Changes at a nanobody interface against a four-helix bundle protein

The target is a four-helix bundle protein from an organism in the FCB group of bacteria, and the chain used here may be only one domain of it. The binder is a 125-residue nanobody (VHH). Numbering is sequential along each chain shown, so it won't match the usual antibody schemes.

Target sequence: MFAYRKLLVYQKALQWLLDVYRLCRTFPDYERFALTSQIRRAAVSVTSNIAEGMSRSSDREVVHFLEISYGSLMEVQSQLEVAQLLNYISKDSLDDVDPKTEEIAKMLSGLKKSKMR

Starting nanobody: QVQLVETGGGLVQAGGSLRLSCAASGRTSDIDFIAWFRQAPGTEREFVALILSSGSPYYADSVKGRFVISRDNDKNMAYLQMNSLKSEDTAIYYCGAKDRFSFRRPGNNGIMNYWGQGTQVTVSS

Computed backbone of the complex, before any changes:
């Protein structure tokens, strides 16, 4: 029950993280310590907060870390949209990653709700 | 629902300055970022500047160093200070807002969820 759902969302988040890092490679060098670093830090926060939450014994603590993960996921979505507006990535690239972001968001929401009963 | 109203447009001489305002109302806590776009006759709407809820600004290359975007969180306002204006800056300027919780569907062309009515900026030589 708990273990396989955690593994699936974490596995999908890791693949999504690799996609985000790949997209950041197209950013201009002057963003290295600005938008690029901000996106990468937020993307890592998604996966690390899933792992942190799953190590906790209290449902309240699990929910807390899942909420942080969800917030970081929304931050990355926003920053990739900013990147598209700045022409750092194409509309097609954003269209390719958006469904993956939405899937992870739905999985995080579902997992959070299962702990809040 | 978010409603956006732009003000501050008008006629200005080249080299001059103008300040646009965007007033947001409704469910403003759901706004992720606010952006300015512009559209000249015969062209597509183009990005000008955006400001994140954190206050971090980003600019199109064509306006960097001349335009400054800012926001007042208490008043739900965003501002675009336009300096050293050129005739090429003549356009209808639109304020847009991105909802933090909305996901794009495949094939959806717009990032911005809400738009204002637009305000005309005319730069005369």
């Amino acid at each position: 029950m708990f273990a396989y759902r955690k593994l699936l969302v974490y596995q999908k988040a890791l693949q999504w993280l690799l996609d985000v890092y790949r997209l950041c490679r197209t950013f201009p060098d002057y963003e290295r310590f600005a938008l690029t670093s901000q996106i990468r830090r937020a993307a890592v926060s998604v996966t690390s907060n899933i792992a942190e939450g799953m190590s906790r014994s209290s449902d309240r603590e699990v929910v807390h870390f899942l909420e942080i993960s969800y917030g970081s996921l929304m931050e990355v979505q926003s920053q990739l949209e900013v990147a598209q507006l700045l022409n750092y990535i194409s509309k097609d690239s954003l269209d390719d990653v958006d469904p993956k972001t939405e899937e992870i968001a739905k999985m995080l929401s579902g997992l959070k709700k299962s702990k809040m009963r | 629902q978010v409603q956006l109203v732009e003000t501050g447009g008008g006629l200005v001489q080249a080299g001059g300055s103008l300040r646009l305002s965007c007033a947001a109302s409704g469910r403003t806590s759901d706004i992720d970022f606010i952006a300015w776009f512009r559209q000249a006759p015969g062209t597509e709407r183009e990005f000008v500047a955006l400001i994140l809820s954190s206050g971090s600004p980003y600019y199109a290359d064509s306006v960097k160093g001349r335009f400054v975007i800012s926001r007042d969180n208490d008043k739900n306002m965003a501002y675009l200070q336009m300096n050293s204006l050129k005739s090429e800056d003549t356009a209808i300027y639109y304020c847009g807002a991105k909802d933090r919780f909305s996901f794009r569907r495949p094939g959806n062309n717009g990032i911005m969820n809400y738009w204002g009515q637009g305000t005309q900026v005319t730069v005369s030589s």

The site lies on the target's helices. Its middle is greasy (L35, V82, L85, L86), with the polar S78 and acidic E81 close by. One side carries L94 and the acids D95 and D98; another offers M74, Q77, E102 and A105. In the starting model, binder D32 hydrogen-bonded to S78, F33, L50 and Y58 covered the greasy middle, K98 paired with E81, F103 sat against M74, Q77, T101, E102 and A105, and R104 met L94, D95 and D98. Both the structures and the outcomes below are computed, not measured, with each mutant judged on its modelled interface.

The first mutant carried F33N+R104S, in CDR1 and CDR3. It was predicted to bind far worse, and the current lead remained the starting design. F33 had rested on target V82 and L85, while R104 had packed on L94 and formed salt bridges with D95 and D98. The model gave no trustworthy placement for the replacements, so their contacts can't be read. A likely reason is that neutral serine can't answer two acids, though F33N may have contributed.

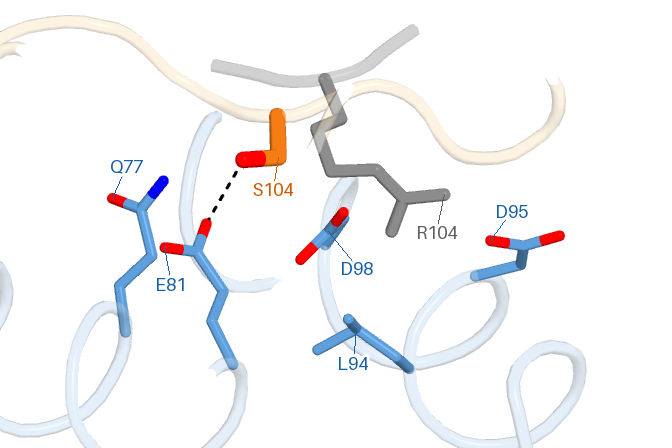
Close-up of R104S, with the old side chain gray, the new one orange and target residues Q77, E81, L94, D95 and D98 blue. Only one of the repeated predictions is pictured each time, with dashes for its possible hydrogen bonds; some don't hold up in repeat predictions, and the text doesn't count them.

Next came D32L+L50F, in CDR1 and CDR2. Predicted affinity decreased greatly, so the lead was unchanged. D32 had hydrogen-bonded to target S78, and L50 had packed on V82. The new pose was too uncertain to interpret. Leucine's side chain can't hydrogen-bond, which may be part of the problem, but the pair doesn't show how much each change cost.

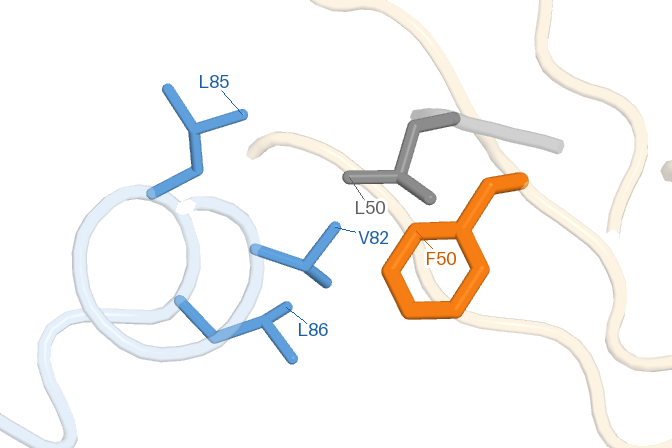
Close-up of L50F with target residues V82, L85 and L86.

Y58P+F103Y changed CDR2 and CDR3 together. This mutant was predicted to be much weaker, and it was not kept. Y58 had covered target L35, V82 and L86; F103 had sat among M74, Q77, T101, E102 and A105. Again there was no reliable new pose. Proline lacks the broad aromatic ring that Y58 laid on the greasy patch, a plausible cause, but F103Y can't be cleared.

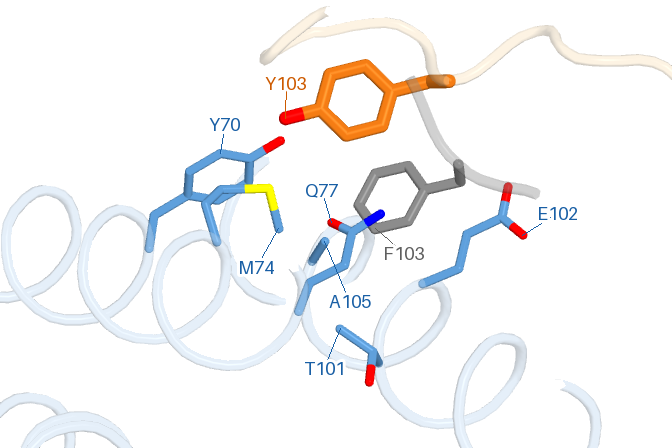
Close-up of F103Y, laid onto the earlier design's pose, with target residues Y70, M74, Q77, T101, E102 and A105.

L50F+R104V put a larger side chain in CDR2 and a greasy one in CDR3. The pair was predicted to be very harmful, leaving the starting design in the lead. L50 had touched V82, and R104 had bridged D95 and D98 beside L94. The model couldn't place the new residues with confidence. Valine has no charge to offer those acids, which probably hurt, but L50F was there too.

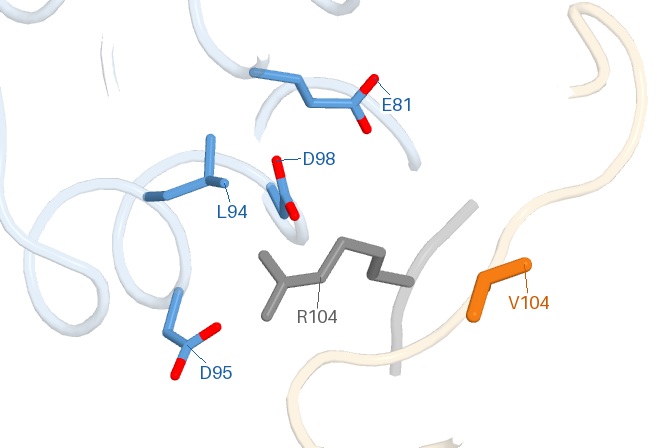
Close-up of R104V, laid onto the earlier design's pose, with target residues E81, L94, D95 and D98.

K98R+P106K altered two CDR3 positions. Predicted binding was stronger, and both changes were carried forward. K98 had a salt bridge with target E81; R98 kept it and also packed against the same residue. P106 had only grazed P99, and K106 made no lasting contact. Arginine's larger charged group may grip E81 more fully, although the model doesn't separate its effect from that of P106K.

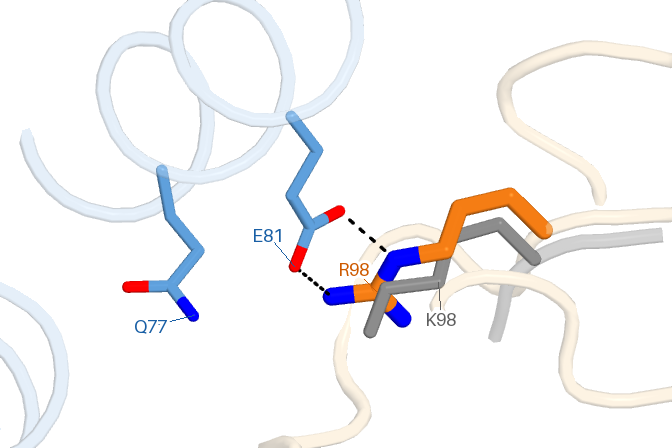
Close-up of K98R with target residues Q77 and E81.

On that new lead, R98K+F103Q returned position 98 to lysine and made 103 polar. The mutant was predicted to bind far worse and was dropped. K98 still paired with E81 but lost the packing. F103 had rested on M74, E102 and A105, whereas Q103 only brushed E102. The contacts point mostly to the missing aromatic ring at 103, though the two changes were never split.

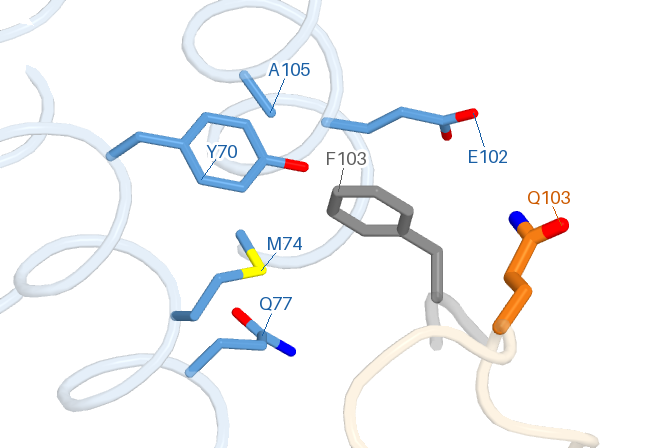
Close-up of F103Q with target residues Y70, M74, Q77, E102 and A105.

F33Y+L52F came next, in CDR1 and CDR2. Together they were predicted to be harmless, with binding about the same, and the lead stayed put. F33 had packed on V82 and L85; Y33 gave that up for a hydrogen bond to E81. L52 had grazed V82, and F52 packed on it. Elsewhere, L50 lost L85 and I111 lost Q84. Gains and losses may simply have offset each other.

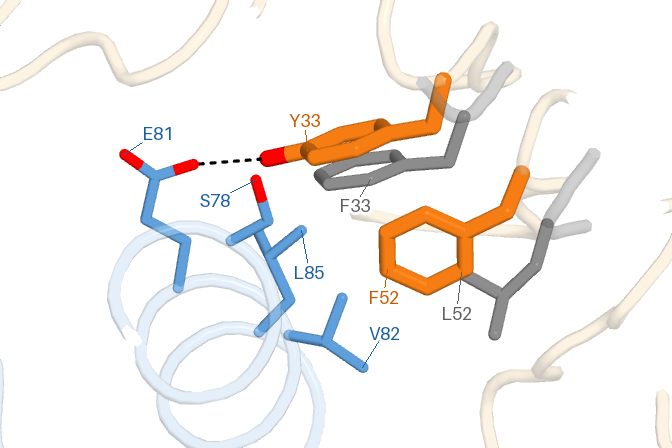
Close-up of F33Y and L52F with target residues S78, E81, V82 and L85.

D32N was tested alone in CDR1. It was predicted to boost binding and became part of the lead. The hydrogen bond to target S78 was there before and after, so the contact list doesn't explain the gain. One possible reason is charge: asparagine stays polar but drops a negative charge on a site that already has several acids.

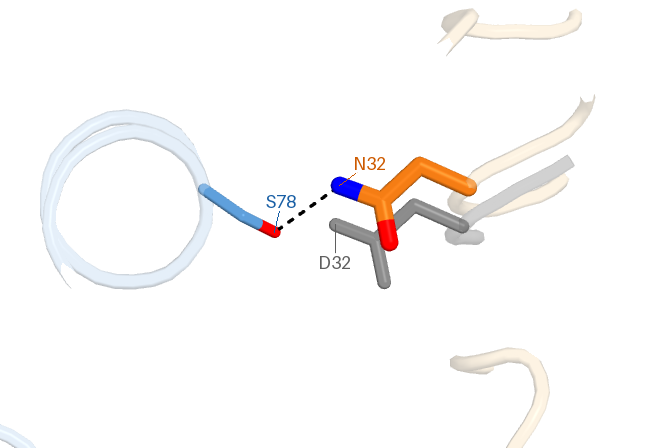
Close-up of D32N with target residue S78.

N32Q then lengthened that same side chain. Predicted binding was weaker, and asparagine was retained. N32 had hydrogen-bonded to S78; Q32 packed against it without that bond, and I111 lost its contact with Q84. The extra length probably suits this spot less well, even with the polar group preserved.

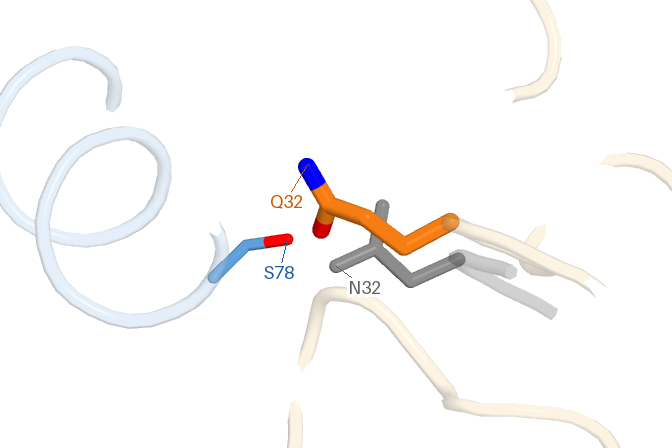
Close-up of N32Q with target residue S78.

F33I, also a single change, swapped an aromatic residue for a smaller greasy one in CDR1. It was predicted to diminish binding severely, and the lead did not move. F33 had packed on L85, while I33 just skimmed S78 and E81. F101 picked up a contact with Y70, which evidently didn't compensate. Losing the aromatic ring is the likely cause.

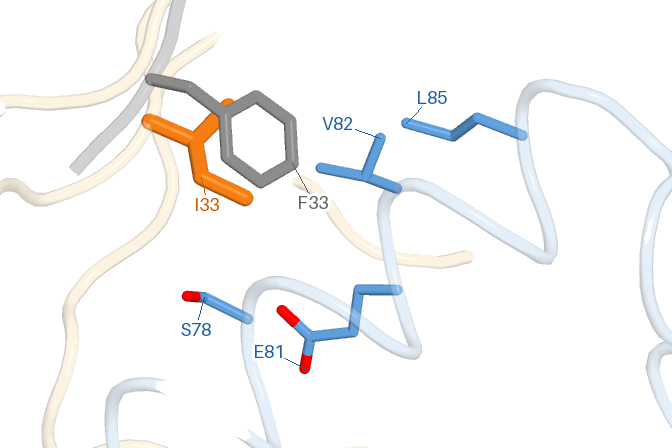
Close-up of F33I with target residues S78, E81, V82 and L85.

L52F+F101Y paired a CDR2 change with one in CDR3. Predicted affinity increased, and both joined the lead. L52 had hardly met V82; F52 packed on S78 and V82. Position 101 had no lasting contact either way, and Y58 gained L35. The larger aromatic surface at 52 is the most visible reason, but F101Y can't be ruled out as a contributor.

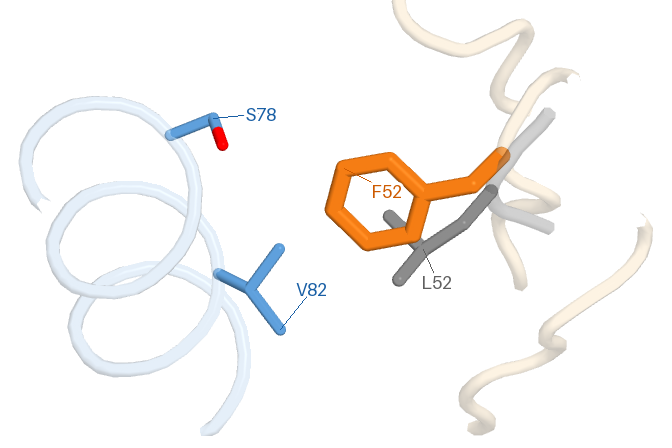
Close-up of L52F with target residues S78 and V82.

F52N+I111R made two greasy positions polar. This mutant was predicted to bind far worse, so neither change was kept. N52 lost F52's contacts with S78 and V82. I111 had packed on E81, L85 and L94; R111 kept only L94 and added a salt bridge with D95. That new charge pair apparently didn't repay the lost greasy contact, though the share of each change is unknown.

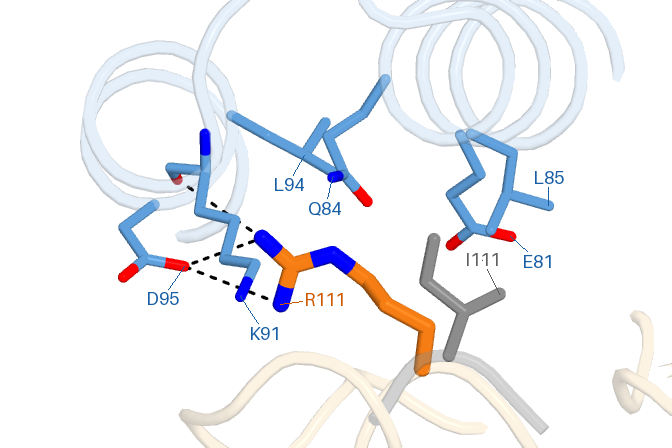
Close-up of I111R with target residues E81, Q84, L85, K91, L94 and D95.

F33Y+N108A brought tyrosine back to position 33, now alongside a CDR3 change. The pair was predicted to be helpful, and both changes entered the lead. In this lead F33 had only skimmed S78 and E81, and Y33 made a hydrogen bond to E81. Position 108 had no steady contact before or after. Tyrosine's added polar group probably helped, but N108A wasn't tested separately.

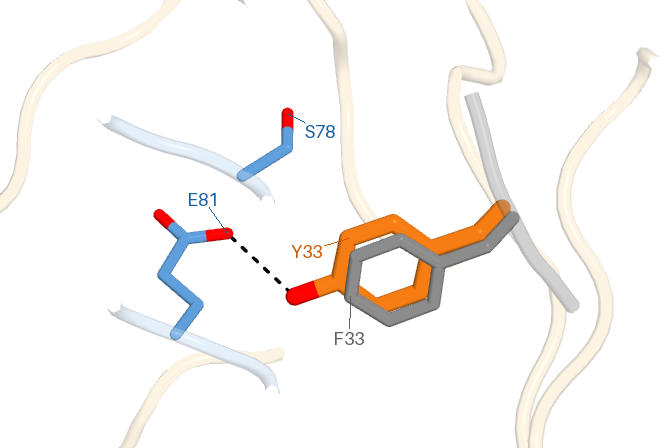
Close-up of F33Y with target residues S78 and E81.

F103R+R104K changed two neighbors in CDR3. Predicted binding was much weaker, and the lead stood. F103 had packed on M74, Q77, E102 and A105; R103 kept only E102, with a salt bridge. R104 had packed on L94 and bridged D95 and D98, but K104 merely grazed D98. Y58 gained L86, while R98 lost its packing on E81 and I111 lost L94. A positive charge at 104 was evidently not enough without those contacts, though F103R clouds the comparison.

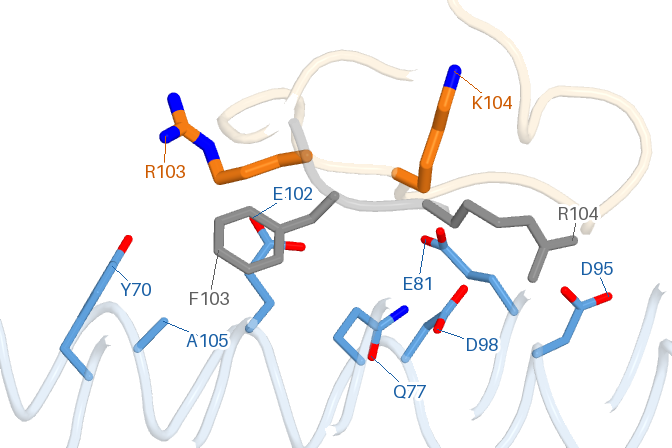
Close-up of R104K and F103R with target residues Y70, Q77, E81, D95, D98, E102 and A105.

L50S+F103N placed small polar residues in CDR2 and CDR3. The pair was predicted to be very harmful and was discarded. L50 had packed on V82, and F103 on M74, Q77, E102 and A105. No dependable pose came out for either replacement. Both lose greasy surface, which fits the drop, but the result can't be divided between them.

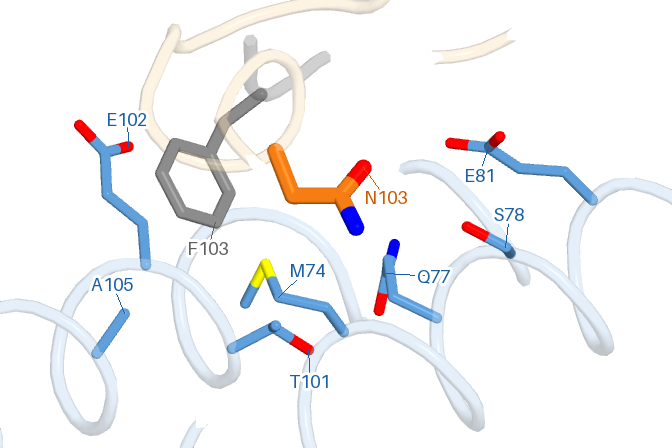
Close-up of F103N with target residues M74, Q77, S78, E81, T101, E102 and A105.

N32L was a single change from polar to greasy in CDR1. It was predicted to bind far worse, so N32 remained. The hydrogen bond to S78 disappeared, and L32 scarcely met that residue. Leucine has no polar group in its side chain to replace the bond, the probable reason for the loss.

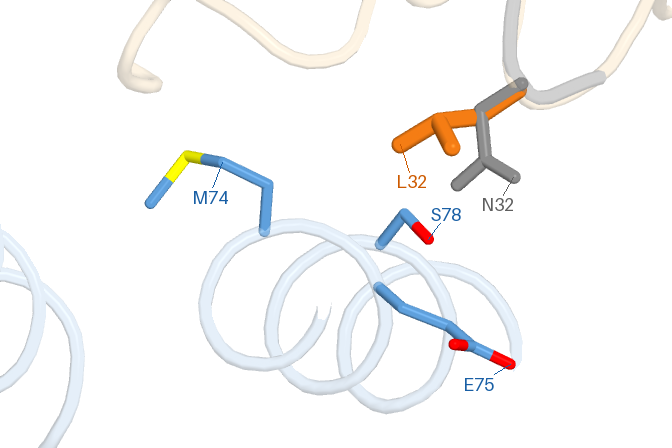
Close-up of N32L, with the old binder laid onto the new pose, and target residues M74, E75 and S78.

R98Y+G107Q changed two more CDR3 positions. Predicted affinity decreased greatly, and the lead was unaltered. R98 had packed on E81 and formed a salt bridge with it; G107 had only grazed D95. The new contacts couldn't be modelled reliably. Tyrosine lacks arginine's positive charge, a reasonable suspect, with G107Q still a possible contributor.

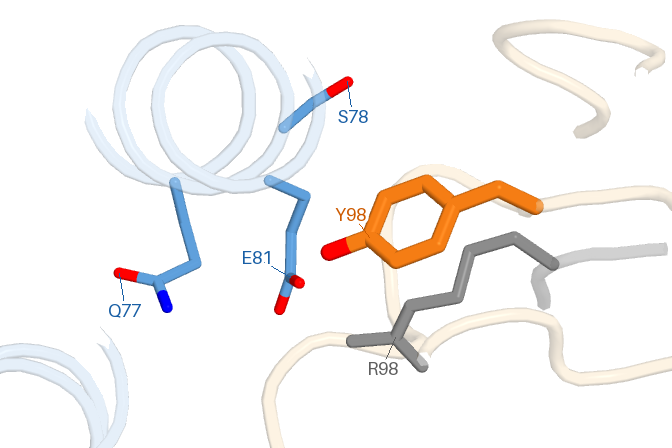
Close-up of R98Y with target residues Q77, S78 and E81.

F103Y+I111Y put tyrosine at two CDR3 positions. The mutant was predicted to bind worse and was not adopted. Y103 kept M74, E102 and A105 but lost Q77. Y111 kept E81, L85 and L94 and added a hydrogen bond to Q84. Y33 gained V82 and Y58 gained L86, while F52 lost S78. With so many contacts kept or gained, the list doesn't clearly explain the drop.

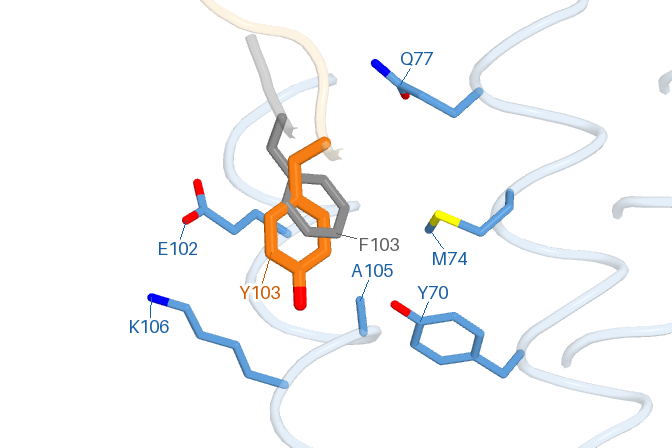
Close-up of F103Y with target residues Y70, M74, Q77, E102, A105 and K106.

The best design overall was therefore the lead set by F33Y+N108A. It differs from the start by D32N, F33Y, L52F, K98R, F101Y, P106K and N108A, and its predicted binding is far stronger than the starting design's.

Final nanobody: QVQLVETGGGLVQAGGSLRLSCAASGRTSDINYIAWFRQAPGTEREFVALIFSSGSPYYADSVKGRFVISRDNDKNMAYLQMNSLKSEDTAIYYCGARDRYSFRRKGANGIMNYWGQGTQVTVSS

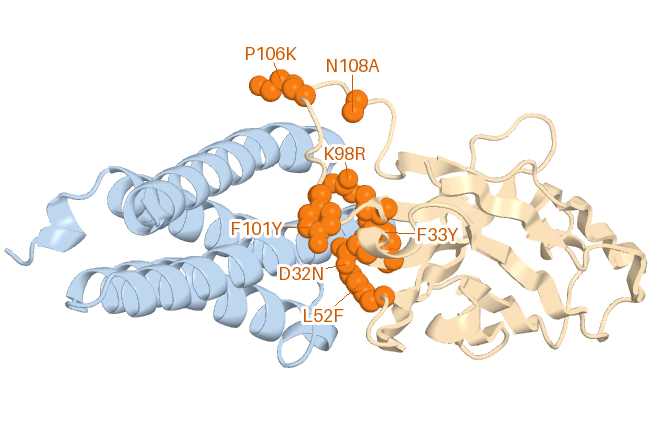
The whole final complex, with the target pale blue, the binder pale orange and the side chains that differ from the start shown as orange spheres.

What does this target want from a binder? The predictions favor a greasy, aromatic core with polar and positive groups around it. Position 32 has the cleanest evidence, since D32N, N32Q and N32L were each tested alone: a short, neutral, polar asparagine facing S78 did best. At 33, keep an aromatic ring. Isoleucine failed alone, and tyrosine, which can reach E81, was neutral in one pair and helpful in another. At 52, phenylalanine over S78 and V82 looks favorable, though it always came with a partner.

In CDR3, the predictions favor arginine at 98 for E81 and at 104 for L94, D95 and D98. Lysine in either place came out behind, always in pairs. Phenylalanine at 103 looks best among M74, Q77, E102 and A105: tyrosine, glutamine, arginine and asparagine all appeared in weaker mutants, never alone. I would also keep L50, Y58 and I111 as greasy cover, with the same caution about paired changes. Avoid giving up the aromatic residues at 33 and 103, the positive charges facing the acids, or the hydrogen bond to S78.